A binder for the HPt domain-containing protein of Shewanella had to match a helical surface of mixed character. Aliphatic and aromatic side chains, which favor burial, lay among charged and polar groups, which are costly to strip of water unless they find a new partner.

The target sequence was: MKNSPQILNPKIMRDLIGNDPTLIAQFKQDFVNQARSSLRELATHYNNREFKGLKQGAHFLKTSAKAIGAEEVTDKLQQLEFAAIEQDMAQCKQLIIQLKNALQSLIEVINS

The starting binder, a nanobody (VHH), was: DVQLVESGGGLVQPGGSLRLSCVASGFKLRIYGTGWVRQAPGKGLEWVSDIFLLGDTMYADSVKGRFAISRDNAKNTLYLQMNRLKPEDTAVYYCARHSGFFSPLKGLDNIIAGQGTQVTVSS

Co-folded model of the target and the binder:
Amino acid sequence: MKNSPQILNPKIMRDLIGNDPTLIAQFKQDFVNQARSSLRELATHYNNREFKGLKQGAHFLKTSAKAIGAEEVTDKLQQLEFAAIEQDMAQCKQLIIQLKNALQSLIEVINS
Amino acid sequence: DVQLVESGGGLVQPGGSLRLSCVASGFKLRIYGTGWVRQAPGKGLEWVSDIFLLGDTMYADSVKGRFAISRDNAKNTLYLQMNRLKPEDTAVYYCARHSGFFSPLKGLDNIIAGQGTQVTVSS
């Protein structure tokens, strides 16, 4: 049985950038700032029915989420990318809401 | 200090190929999104390609299928292989990094770039 995606897998950042606590904190905060900006852009694309923009925006944020080890966020972004390819408006809306919730959980873990 | 030094530009006939190189210093390529932008004569900057932290790539539609971005993390060097070159590819090519860790170059904001290398495609 496969494990559920973690909110944050710290091994990924450790392998990428090492163990400096100041650099790790900066990496995390920079991701959070970018994710908030990306979420606003995804909402705009959804509202304008711009599926290419939704696909591309989900893909961009997913690459950053993978690098930080945000596995739950990565999972939602992968599903959103697929829903955008299928042009499934209802699923895109639901996944954007779920993505927002996953980002809130991540931010709570980062700040704990 | 952060520096990016491009090389490999030149004059080439349509249909030809060039490989651009970019040596980075003052930071590690593996932890920043990096890529290429270009500026044709009398035009603004145009995004060409990104390579992201874990190696995913993205290309402008105008170059997709003809250009390939890659990097060598051990040499801290970024590459752009340009095939089937067209006169409209004529530009100064800049190797670039975003000032943040995760932002793509495609937005063309807050980028750090080198001095550029001229590519001229002319029959």

Residues were numbered sequentially along each chain, without an antibody scheme. All structures and changes in binding came from computation, and none was measured in the laboratory. Each variant was made from, and compared with, the current lead, initially the starting nanobody.

F102Y added a hydroxyl to Phe102 in the binder's CDR3, whose ring lay against target Phe27, Asp30, Phe31, Gln34 and Ser64. The prediction flagged it as possibly neutral for affinity. Tyr102 hydrogen-bonded to the backbone of target Phe27 and exchanged Gln34 for Ile68 as a neighbor. The bond may only have repaid the cost of desolvating the hydroxyl.

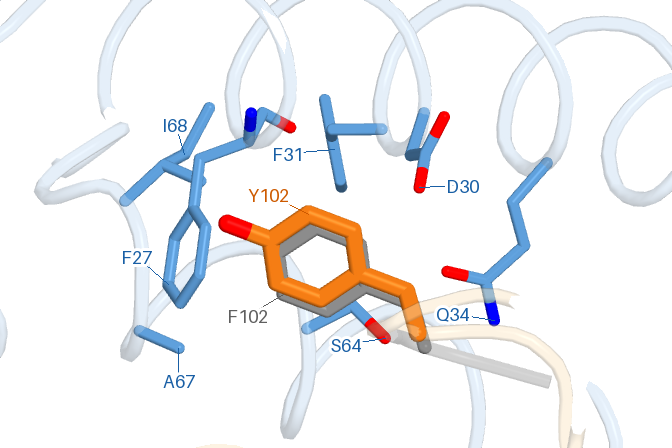
F102Y, with the old side chain in gray, the new in orange and target residues, including Phe27, Phe31 and Ser64, in blue. Here and below, any dashes link polar atoms that lie close in one sampled model; the description keeps to bonds found in a majority of the models.

F52V shrank Phe52 in CDR2, which rested on target Phe60 and Thr63. Computationally, this variant bound comparably to the current lead. Val52 reached only Thr63, while binder Leu53 traded target Ala67 for Leu16, a repacking that perhaps offset the missing ring.

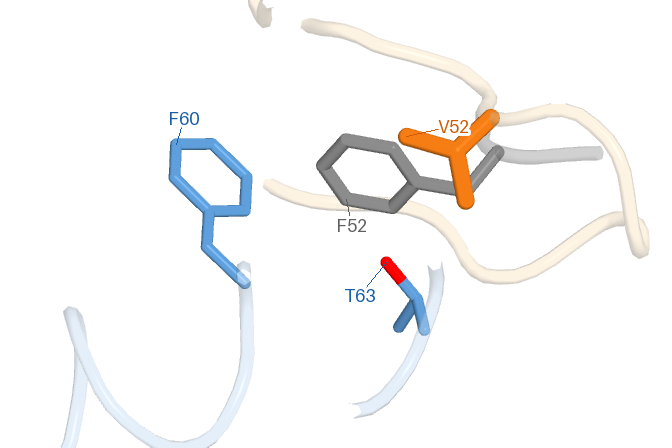
F52V beside target Phe60 and Thr63.

D56A removed the carboxylate of CDR2 residue Asp56, which touched target Thr63. After the substitution, the binder was expected to bind as before. Ala56 still met Thr63, although binder Phe52 no longer did. The salt bridge from binder Asp61 to target Lys52 and the hydrogen bond from binder Lys106 to target Gln56 also disappeared, suggesting that neither was essential here.

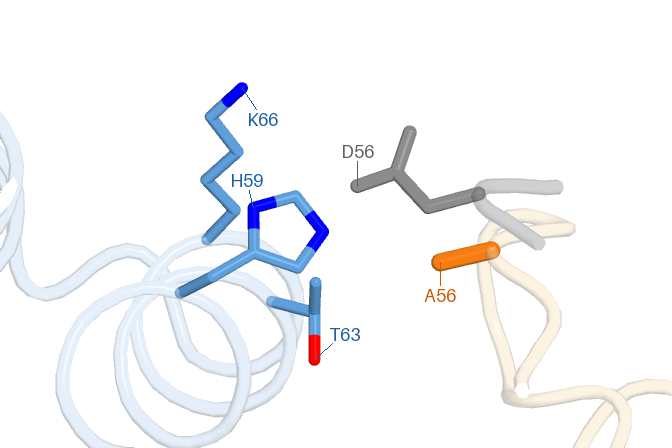
D56A near target His59, Thr63 and Lys66.

F101P replaced Phe101 in CDR3, which contacted target Leu23, Phe27 and Asp30 and hydrogen-bonded through its backbone to Asp30. The prediction flagged a possible loss of affinity. Pro101 could not be placed reliably, but proline lacks both an aromatic ring and a backbone NH, and either absence might have mattered.

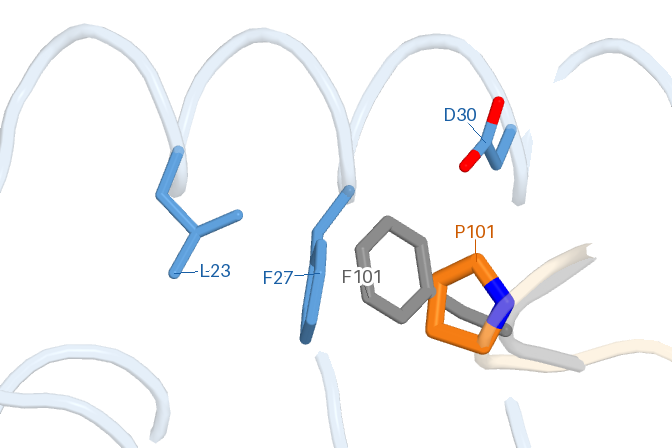
F101P with target Leu23, Phe27 and Asp30.

M58L put a branched side chain in place of binder Met58, which leaned on target Phe60. In the calculation, this variant bound about as well as the current lead. Leu58 found no consistent partner, and binder Phe52 parted from target Thr63, so these contacts probably contributed little at this stage.

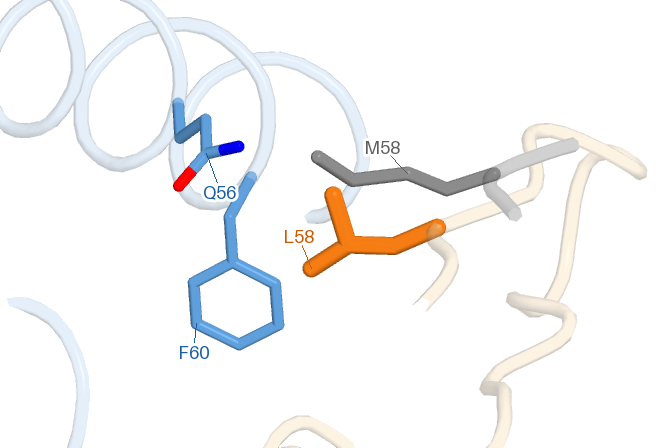
M58L near target Gln56 and Phe60.

F101L exchanged the binder ring lying against target Leu23, Phe27 and Asp30 for an aliphatic group. Afterward, the binder was predicted to bind more loosely. The new contacts were too uncertain to describe. Since leucine retains a backbone NH, the simplest explanation covering both it and proline was loss of the broad aromatic surface.

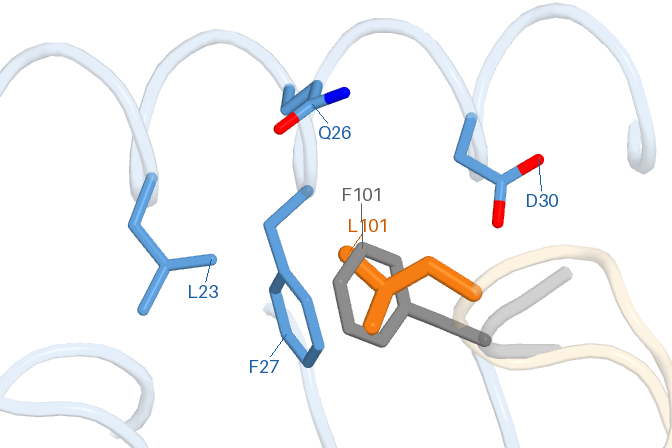
F101L laid onto the earlier design's pose, with target Leu23, Gln26, Phe27 and Asp30.

F52L placed leucine where the binder's phenylalanine met target Phe60 and Thr63. It was flagged as possibly making no difference to computed affinity. Leu52 kept only Phe60, while binder Leu53 left target Ala67 and binder Lys106 lost its bond to target Gln56. As with valine, a smaller hydrophobic group seemed sufficient.

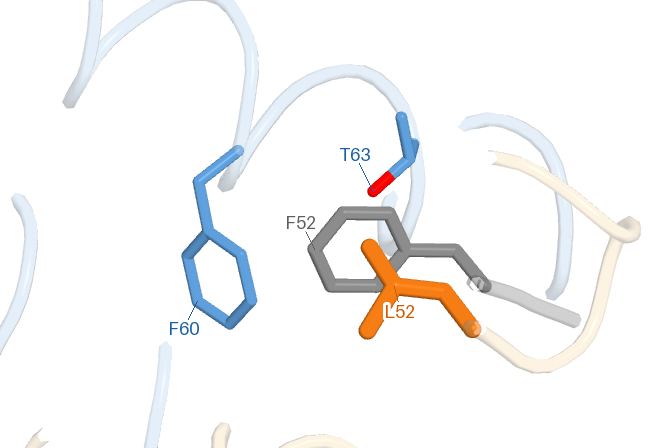
F52L beside target Phe60 and Thr63.

D56T introduced a neutral, beta-branched residue at binder Asp56, next to target Thr63. Computationally, this variant bound less favorably than the current lead. No dependable geometry emerged to explain why. Because alanine had been tolerated, threonine's shape was a more plausible cause than the missing charge alone.

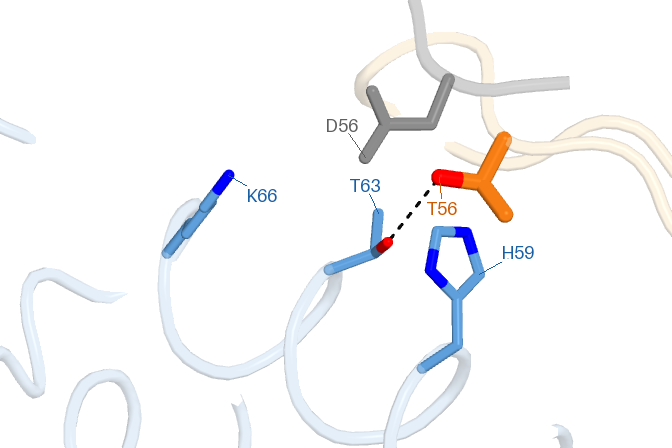
D56T near target His59, Thr63 and Lys66.

G100H gave a side chain to Gly100 in CDR3, which only grazed target Asp30. After this substitution, the binder was expected to bind more tightly, and it became the current lead. His100 was just as marginal a neighbor of Asp30, so direct contacts did not account for the gain.

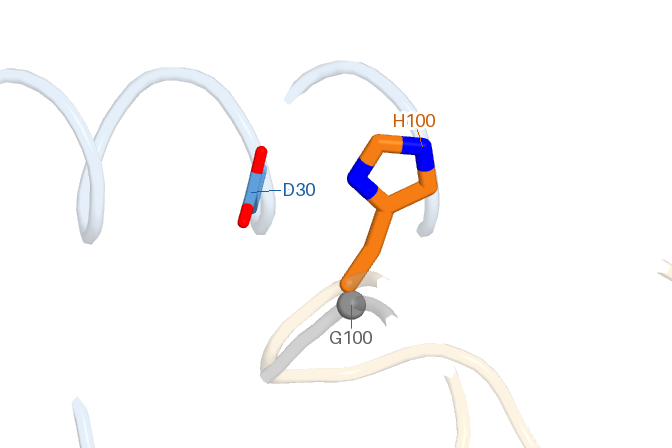
G100H with target Asp30.

S103G removed the side chain of CDR3 residue Ser103, which hydrogen-bonded to target Gln34. The prediction flagged a possible large gain in affinity, and the substitution joined G100H in the current lead. Gly103 merely brushed target Gln34 and Phe60. Glycine may have relieved crowding or allowed a backbone conformation worth more than the hydrogen bond, which water could readily replace.

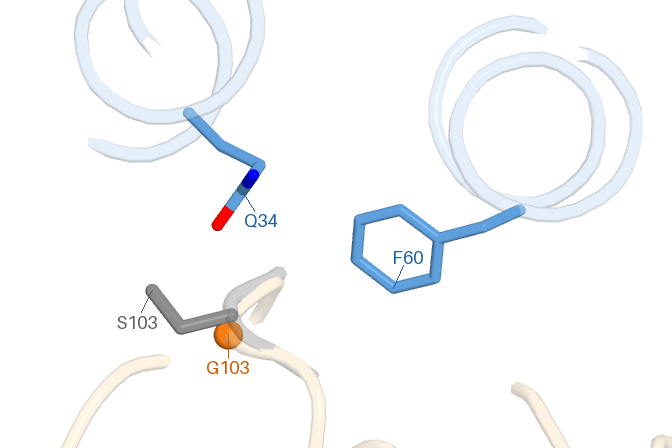
S103G near target Gln34 and Phe60.

R30L removed the charge of Arg30 in CDR1, which had initially hydrogen-bonded to the backbone of target Leu16 and now rested against that residue. As modelled, this variant bound far less favorably than the current lead. Leu30 scarcely reached Leu16. Elsewhere, the backbone of binder Thr57 lost a hydrogen bond to target His59, and binder Lys64 moved away from the similarly charged target Lys55. Arginine's reach may therefore have helped to set the whole binder's orientation.

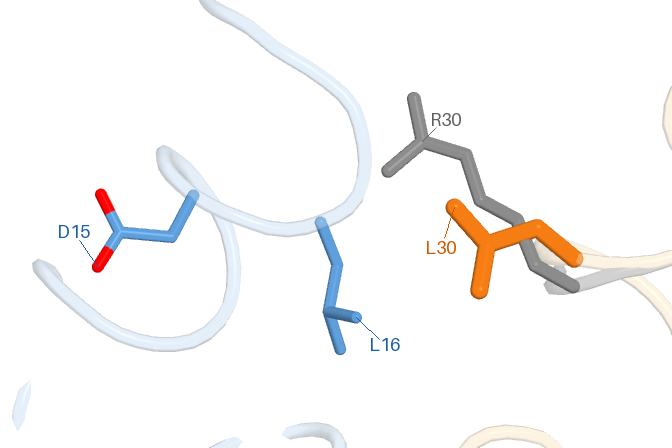
R30L with target Asp15 and Leu16.

P104S replaced the rigid Pro104 in CDR3, which sat against target Phe60. With this change, the binder was predicted to bind more tightly, and the substitution was carried forward. Ser104 preserved the Phe60 contact, while binder Phe102 lost touch with target Gln34. No added contact explained the gain, though a less constrained loop might have settled more comfortably.

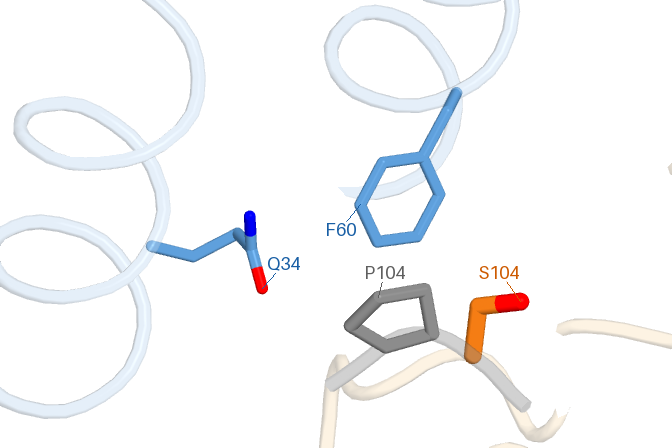
P104S beside target Gln34 and Phe60.

H100G restored glycine at binder His100, which lay at the fringe of target Asp30. The prediction flagged possibly unchanged affinity, and the current lead kept histidine. Gly100 likewise only skimmed Asp30. Histidine's earlier advantage may have faded once positions 103 and 104 in the same loop had changed.

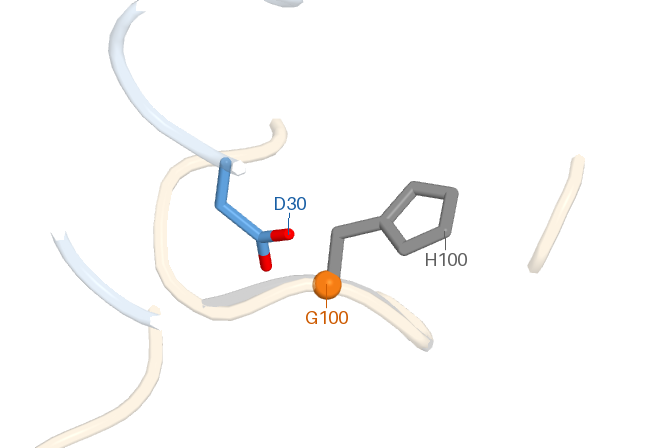
H100G with target Asp30.

T57R placed a long cationic side chain at binder Thr57, whose backbone hydrogen-bonded to target His59. Computationally, this variant bound less well than the current lead. The backbone bond survived, leaving the decline unexplained by contacts. Threonine may have better supported the local strand conformation.

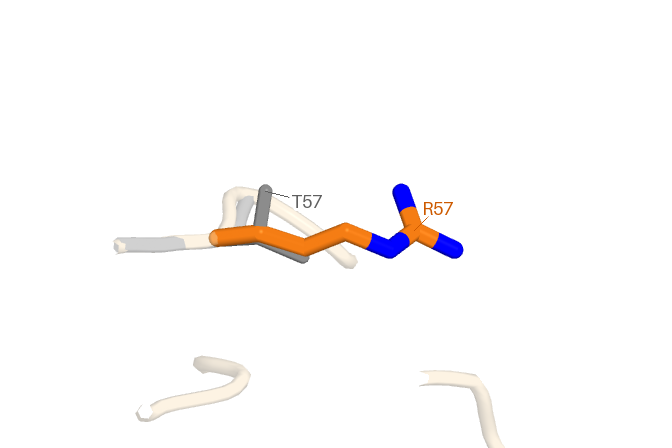
T57R in the binder, seen close up.

I31L shifted the branch point of Ile31 in CDR1, which touched target Ile17. After the exchange, the binder was expected to bind much as before, and isoleucine stayed. Leu31 met target Leu16 instead, apparently trading one hydrophobic contact for a similar one.

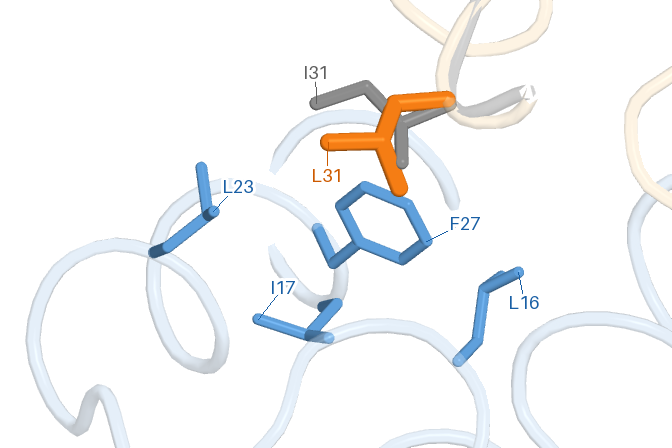
I31L near target Leu16, Ile17, Leu23 and Phe27.

D56R reversed the charge of binder Asp56, which touched target Thr63 and by now formed a salt bridge with target Lys66. The prediction flagged a possible large loss of affinity. Arg56 instead lay against target His59 and hydrogen-bonded to it. Binder Thr57 and Met58 lost their contacts with that histidine, and binder Phe52 lost target Thr63. Repulsion from Lys66 and the displacement of neighbors probably both contributed, consistent with a position that had accepted small alanine but disfavored branched threonine.

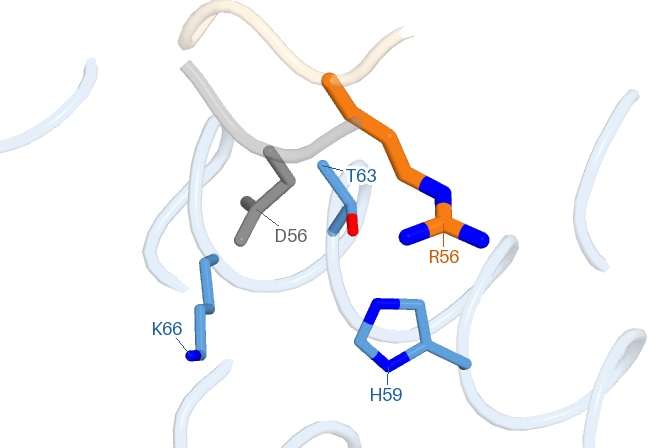
D56R with target His59, Thr63 and Lys66.

The best design overall carried G100H, S103G and P104S, and its predicted binding ranked far above that of the start, with a confidently modelled interface.

Its sequence was: DVQLVESGGGLVQPGGSLRLSCVASGFKLRIYGTGWVRQAPGKGLEWVSDIFLLGDTMYADSVKGRFAISRDNAKNTLYLQMNRLKPEDTAVYYCARHSHFFGSLKGLDNIIAGQGTQVTVSS

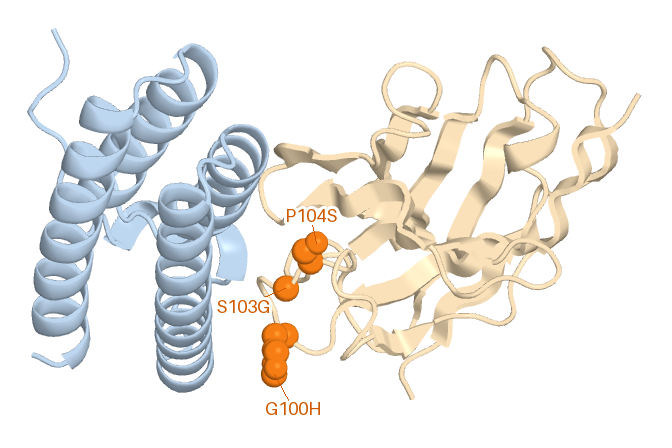
The whole final complex, with the target in pale blue, the binder in pale orange and side chains that differ from the start as orange spheres.

The predictions favored a binder that laid an aromatic pair from CDR3 around target Phe27 and Asp30, with phenylalanine at 101 and either phenylalanine or tyrosine at 102. Beside that pair they preferred small residues, above all glycine at 103 and also serine at 104. Histidine at 100 appeared optional once those were present.

Outside CDR3, they favored arginine at binder position 30 against target Leu16, threonine at 57 with its backbone bonded to target His59, and aspartate at 56 near target Lys66, although alanine served as well in the starting design. Binder positions 31, 52 and 58 accepted the alternative hydrophobic residues tried, while Leu53 and Leu54, which covered target Leu16 and Ala67, were never varied. The choices to avoid, by these predictions, were proline or leucine at 101, threonine at 56, arginine at 57 and, most of all, leucine at 30 or arginine at 56.